Mutating a minibinder against ribonuclease P protein

The target is the ribonuclease P protein component from Pseudomonadota.

Target sequence: MVISKKIYHSSYSSIFFDDDSPDLKLKIVVKKKDYSLAVQRNKIKRWIREIFNKNLLNNGYVVVVRSGFLETGFKNISSDFQTALDNFVKGR

Starting binder sequence: GFTEEERKIIEEALRILEEKAVSGKNAEQRYNQYLFLKDMYEVADTKEDIQFALSFAKDFLEEVKREQ

Structure prediction before any mutation:
Amino acid sequence: MVISKKIYHSSYSSIFFDDDSPDLKLKIVVKKKDYSLAVQRNKIKRWIREIFNKNLLNNGYVVVVRSGFLETGFKNISSDFQTALDNFVKGR
Amino acid sequence: GFTEEERKIIEEALRILEEKAVSGKNAEQRYNQYLFLKDMYEVADTKEDIQFALSFAKDFLEEVKREQ
């Protein structure tokens, strides 16, 4: 496992890419202490999956979620992630 | 959370990653790995996420041993 690329980093989330694990499905890590309700964690995962599916991206990506994610809102997160993913995919 | 033994493994990997991230051919890669493991160490609290972070740290430490 070779997590070698940082795609995105902000106060509320980070996105990493693993060049060496083509079978690693999109992994979403949410700290339960920050989001204790399952409905919150499921919403976070749904938002992230929607962004990645729209871009036809899945394998090799790891998204780490910190406090402030839900409060940032889907529209702002989509914009932030889209910019970072566009730059990463184009620069490959 | 992480056990005491698991924390020692993660912290050793973080220390070496930070050292290797300062300069050299792979410094950017090692810095990104440092940020990843640091994020996982802070955020991971399920058994699956903890084992994911530990697997990374152990693989890295094994790689370091082979280079020596």
């Amino acid at each position: 496992m070779v997590i070698s690329k940082k795609i995105y980093h902000s106060s509320y989330s980070s996105i990493f890419f693993d060049d060496d694990s083509p079978d690693l499905k999109l992994k979403i890590v949410v700290k339960k202490k920050d989001y204790s309700l399952a409905v919150q964690r499921n919403k976070i995962k749904r938002w992230i999956r929607e962004i990645f599916n729209k871009n036809l991206l899945n394998n090799g990506y790891v998204v780490v979620v910190r406090s402030g994610f839900l409060e940032t809102g889907f529209k702002n997160i989509s914009s932030d992630f889209q910019t970072a993913l566009d730059n990463f995919v184009k620069g490959r | 959370g992480f056990t005491e033994e698991e924390r020692k493994i993660i912290e050793e990997a973080l220390r070496i990653l930070e050292e290797k991230a300062v300069s050299g051919k792979n410094a950017e890669q090692r810095y990104n790995q440092y940020l990843f493991l640091k994020d996982m160490y802070e955020v991971a609290d399920t058994k699956e996420d903890i084992q994911f972070a530990l697997s990374f740290a152990k693989d890295f430490l094994e790689e370091v041993k082979r280079e020596q």

Every structure and binding outcome here comes from computation, not from measurement.

What do E42K and F56V do to the starting design? The binder's Glu42, in helix 2, hydrogen-bonds through its backbone to target Lys31, while Phe56, in helix 3, rests against target Met1 and Ile3.

Result: The variant is expected to be a much weaker binder, so the starting design remains the running best. Lys42 keeps the backbone bond, but Val56 reaches only Met1. Lost hydrophobic cover may be responsible, as may the added positive charge near a lysine-rich surface.

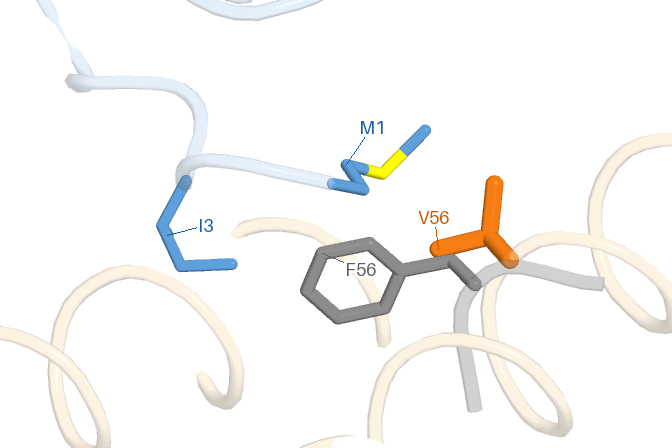
F56V beside target Met1 and Ile3, with the old side chain in gray, the new one in orange and target residues in blue. Dashes in these pictures mark polar contacts in a single prediction; the text follows the consensus of the predictions, so the two can differ.

How about N32Y with F36V? In helix 2, Asn32 hydrogen-bonds to the backbone of target Ser4 and touches Lys5 and Lys6. Phe36 lies against target Ile3 and Phe16.

Result: A much weaker binder is expected, and the variant gets no reliable placement on the target. Valine may leave a gap in a hydrophobic patch, and tyrosine may crowd the strand edge.

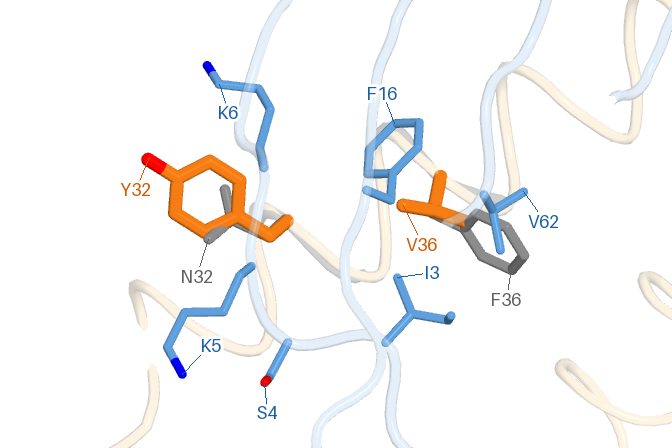
N32Y and F36V laid onto the earlier design's pose, near target Ile3, Ser4, Lys6 and Phe16.

What happens with L35F, D39R, D45N and D59L? Leu35 touches target Lys6 and Phe16. Asp39 forms a salt bridge with target Arg66, hydrogen-bonds to Ser14 and meets Phe16 and Val64. The binder's loop residue Asp45 bonds to the backbone of target Lys32, and Asp59 grazes target Met1.

Result: This variant is also expected to be a far weaker binder, and its position is uncertain. Arginine facing target Arg66 is a plausible problem, though all four mutations could contribute.

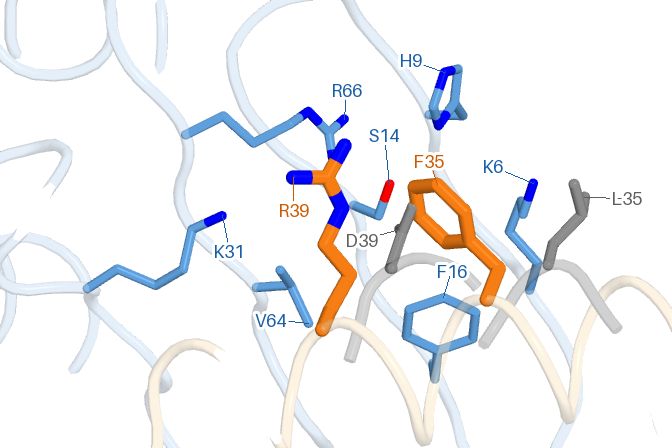
D39R and L35F near target Lys6, Ser14, Phe16 and Arg66.

What comes of Y31F, L35S, F36L and V43R, all in helix 2? Tyr31 brushes target Lys6, Leu35 and Phe36 share target Phe16, and Val43 nestles among target Val29, Val30, Lys31 and Val64.

Result: The expectation is a much weaker binder, with no dependable docking. Two side chains shrink beside Phe16 while a long, charged one enters a largely nonpolar spot, and either could disrupt the fit.

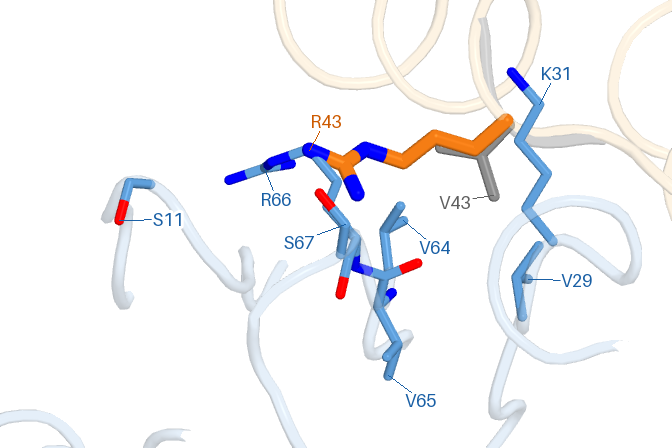
V43R laid onto the earlier design's pose, near target Val29, Lys31, Val64 and Arg66.

How does the binder respond to Q29R, F52M, D59N and K65R? Gln29 touches target Ser4, and Phe52, in helix 3, spans target Met1, Leu24, Lys27 and Val62. Asp59 is marginal, and Lys65 has no consistent partner.

Result: The variant is expected to be a considerably weaker binder. Arg29 moves to target Val2 and a salt bridge with Asp20, while Met52 retains only Lys27. The binder's Asn32 and Leu35 also lose target Lys6 and Phe16, respectively. Helix 2 may have shifted, but no single mutation can be blamed.

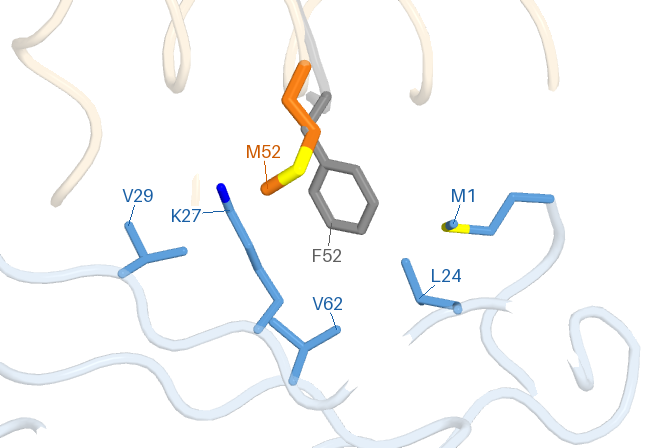
F52M near target Met1, Leu24, Lys27 and Val62.

What if L35I is paired with D49G? Leu35 sits against target Lys6 and Phe16. Asp49, in helix 3, makes a salt bridge with target Lys27 and touches Val29.

Result: This one is expected to be a weaker binder. Ile35 keeps only Phe16, Gly49 has no lasting contact, and the binder's Asp39 and Val43 each lose a target valine. Glycine and isoleucine both suit helices less well than the residues they replace, which may loosen the interface.

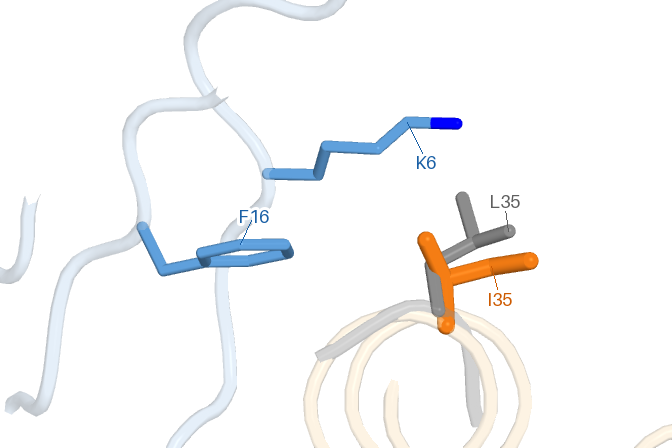
L35I beside target Lys6 and Phe16.

What is the effect of F52I and F56N? These two phenylalanines of helix 3 share target Met1, with Phe52 also reaching Leu24, Lys27 and Val62, and Phe56 reaching Ile3.

Result: A weaker binder is expected. Ile52 touches only Lys27, and Asn56 hydrogen-bonds to the backbone of Ile3. That bond and new contacts with target Val2 apparently do not make up for the lost nonpolar packing.

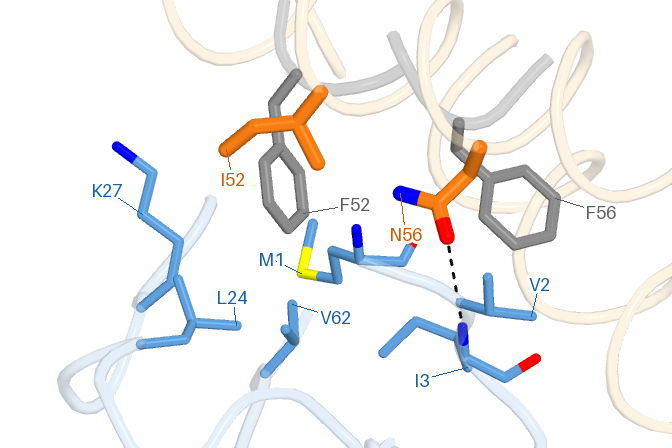
F52I and F56N near target Met1, Ile3, Lys27 and Val62.

Where do N32E, D39W, E48D and F52S lead? Asn32 bonds to the backbone of target Ser4. Asp39 and Glu48 pair with target Arg66 and Lys27, respectively, and Phe52 covers the patch around target Met1 and Val62.

Result: They give what is expected to be a far weaker binder, without a trustworthy bound arrangement. Tryptophan cannot replace Asp39's salt bridge and may be too bulky, though the other mutations could matter as much.

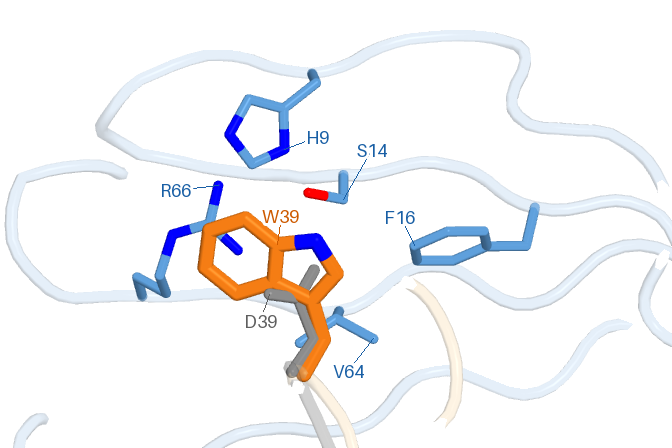
D39W laid onto the earlier design's pose, near target Ser14, Phe16, Val64 and Arg66.

What about M40D and D49S? The binder's Met40, in helix 2, and Asp49 both touch target Val29, and Asp49 also pairs with target Lys27.

Result: The variant is expected to be a much weaker binder, and the prediction cannot place it with confidence. Aspartate at 40 would put a charge against nonpolar Val29, probably at a cost in shedding water.

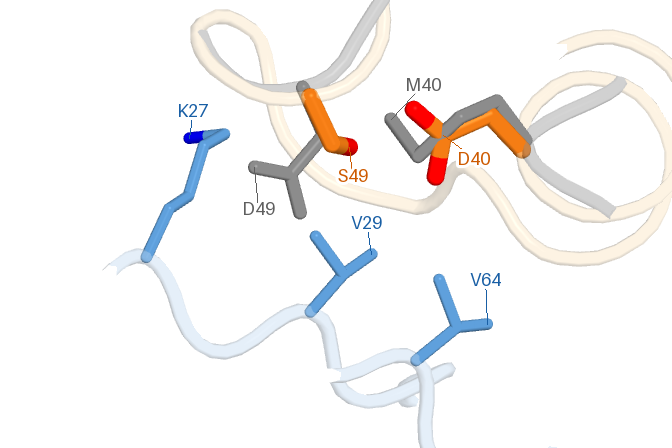
M40D and D49S laid onto the earlier design's pose, near target Lys27, Val29 and Val64.

How do K20R, N32H, L35D and F52M fare together? Lys20, in helix 1, has no regular target contact. Asn32 runs along target Ser4 to Lys6, Leu35 meets target Lys6 and Phe16, and Phe52 spans target Met1, Leu24, Lys27 and Val62.

Result: This variant is expected to be a stronger binder and becomes the running best, carrying all four mutations forward. His32 hydrogen-bonds to the backbone of Lys6, while Asp35 forms a salt bridge with its side chain. Met52 touches Met1 and Lys27, and the binder's Gln33 and Phe36 gain Ile3 and Met1, respectively. Gripping Lys6 in two ways is an appealing explanation, but no mutation is tested alone.

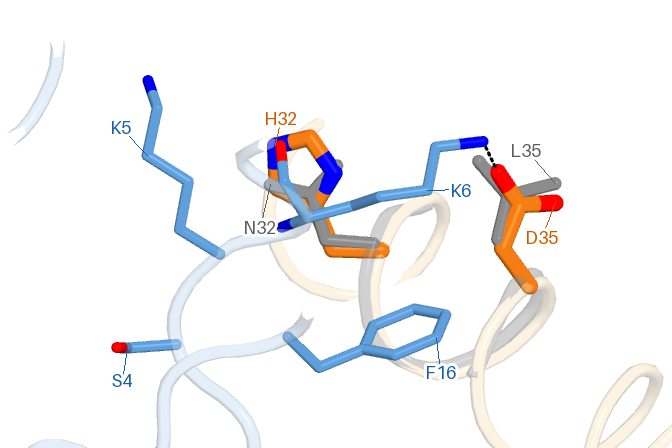
N32H and L35D beside target Ser4, Lys5, Lys6 and Phe16.

What do N26G and Y31K change? In the running best, neither Asn26, in a loop, nor Tyr31, in helix 2, makes sustained contact with the target.

Result: A stronger binder is expected, and both mutations join the running best. Neither new residue engages the target, so contacts do not explain the gain. Glycine might ease the turn into helix 2.

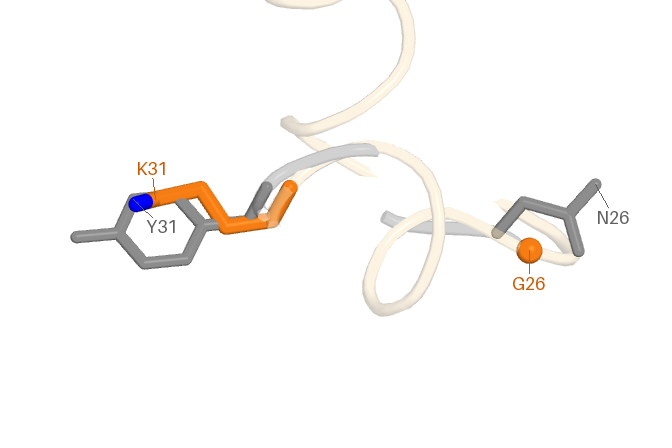
Y31K and N26G, with no target residue close enough to be drawn.

What follows from M40V and D49S? In the running best, the binder's Met40 and Asp49 each lean on target Val29.

Result: The pair is expected to make a stronger binder, and both are kept. Val40 only skims target Val64, and Ser49 skims Val29. The binder's Met52 now reaches Val29, Asp39 adds a salt bridge to target Lys6 but loses Val64, and Asp45 gains a bond to the backbone of target Lys33. Smaller side chains may let the helices settle differently. D49S also appeared alongside M40D, which points to the charge at 40 as the trouble there, although the background differs.

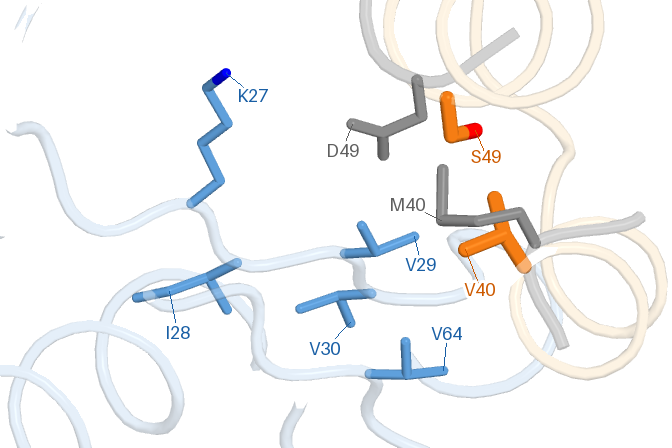
D49S and M40V near target Lys27, Val29 and Val64.

How does the design take Q33N and V43S? The binder's Gln33 touches target Ile3 and hydrogen-bonds to its backbone. Val43 fits against target Val29, Lys31 and Val64.

Result: The variant is expected to be a much weaker binder, leaving the running best unchanged. Asn33 loses the bond, Ser43 makes only glancing contacts, and Asp39's salt bridge to Lys6 disappears. Asparagine seems too short, and serine too small and polar.

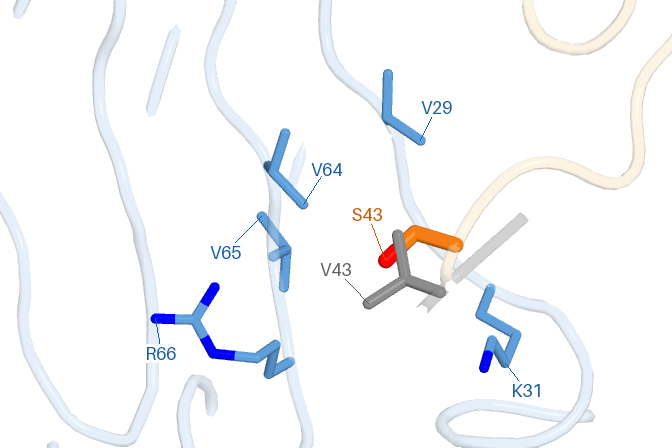
V43S near target Val29, Lys31 and Val64.

What about H32V, F36Y, D39Y and D45Q? His32 bonds to the backbone of target Lys6, and Phe36 contacts target Met1, Ile3, Phe16 and Val62. Asp39 bridges target Lys6 and Arg66, while Asp45 bonds to the backbone of target Lys32 and Lys33.

Result: Here a far weaker binder is expected, with no convincing placement. Losing two negative charges against a basic surface probably hurts, and Tyr36 would bring a hydroxyl into a nonpolar patch.

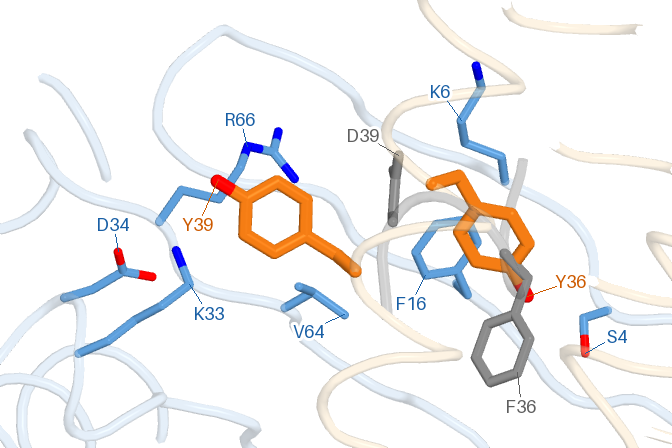
D39Y and F36Y near target Lys6, Phe16, Val64 and Arg66.

What do F36L and V43E bring? Phe36 occupies the target's patch around Ile3 and Phe16, and Val43 lies between target Val29, Lys31 and Val64.

Result: The variant is expected to be a much weaker binder, and its docking is unresolved. Leucine may underfill the first site, while glutamate may be too polar for the second despite nearby Lys31.

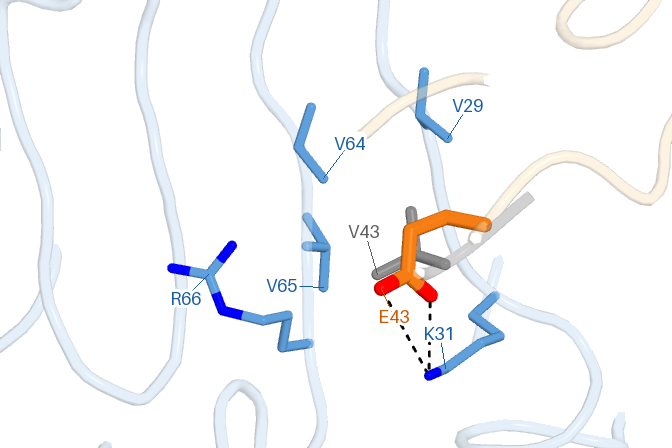
V43E near target Val29, Lys31, Val64 and Arg66.

What happens with F36S and F56K? Both phenylalanines cover target Met1 and Ile3, and Phe36 also meets Phe16 and Val62.

Result: A substantially weaker binder is expected. Ser36 keeps only Phe16, Lys56 forms a salt bridge with target Asp18, and the binder's Gln33 lets go of Ile3 as its Gln29 moves in. The new charge pair seems a poor trade for two aromatic rings.

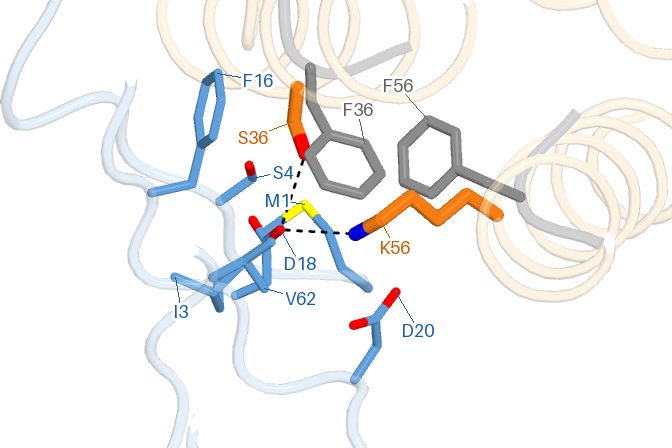
F36S and F56K near target Met1, Ile3, Phe16 and Asp18.

How do F36V, E42G, V43I and S49A play out? Phe36 and Val43 fill their nonpolar sites around target Phe16 and Val64, while Glu42 and Ser49 lightly touch target Lys31 and Val29, respectively.

Result: This variant is expected to be a far weaker binder and finds no reliable position. Shrinking Phe36 is again a suspect, and glycine may destabilize helix 2.

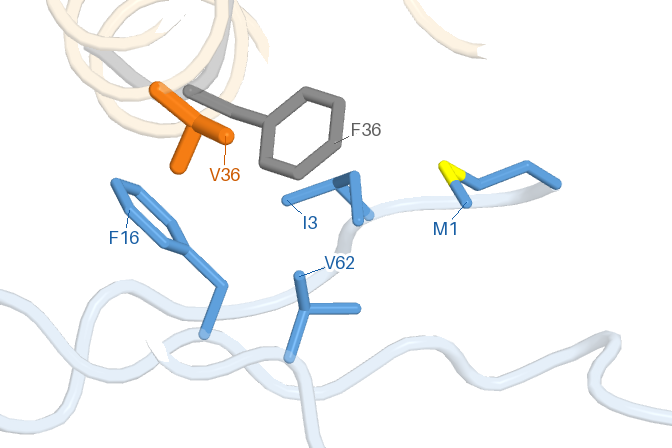
F36V laid onto the earlier design's pose, near target Met1, Ile3, Phe16 and Val62.

The best design overall carries K20R, N26G, Y31K, N32H, L35D, M40V, D49S and F52M. It is expected to be a much stronger binder than the starting design, and its interface is predicted with confidence.

Final binder sequence: GFTEEERKIIEEALRILEERAVSGKGAEQRKHQYDFLKDVYEVADTKESIQMALSFAKDFLEEVKREQ

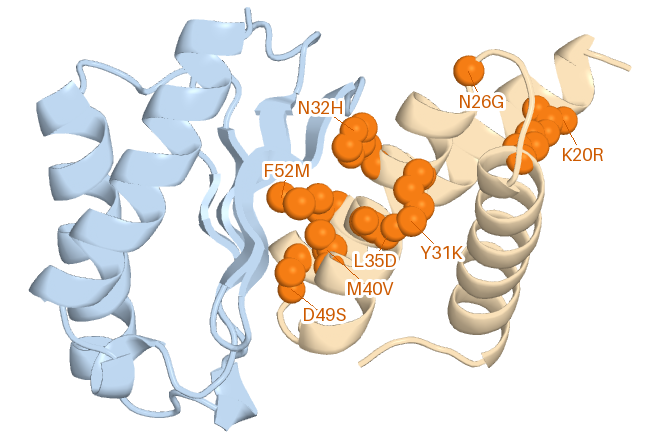
The whole final complex, with the target in pale blue, the binder in pale orange and side chains that differ from the start as orange spheres.

For this target, the predictions favor a nonpolar center bordered by acidic and hydrogen-bonding residues. The binder's Phe36 and Phe56 cover target Met1 and Ile3, with Phe36 extending to Phe16 and Val62. Compact Val43 fits against target Val29 and Val64, and flexible Met52 lies along target Lys27 and Val29. Around them, the binder's Asp35 and Asp39 pair with target Lys6, and Asp39 also with Arg66. Its His32 and Gln33 bond to the backbone of the target's N-terminal stretch, and Asp45 to that of target Lys32 and Lys33.

Every variant that replaces Phe36, Asp39, Val43 or Phe56 is predicted to bind more weakly, though each carries other mutations too. The predictions favor keeping those four and leaving small, uncharged side chains at binder positions 40 and 49. They argue against bulk or positive charge at 39, charged or polar residues at 43, and trading away the aromatic rings at 36 and 56.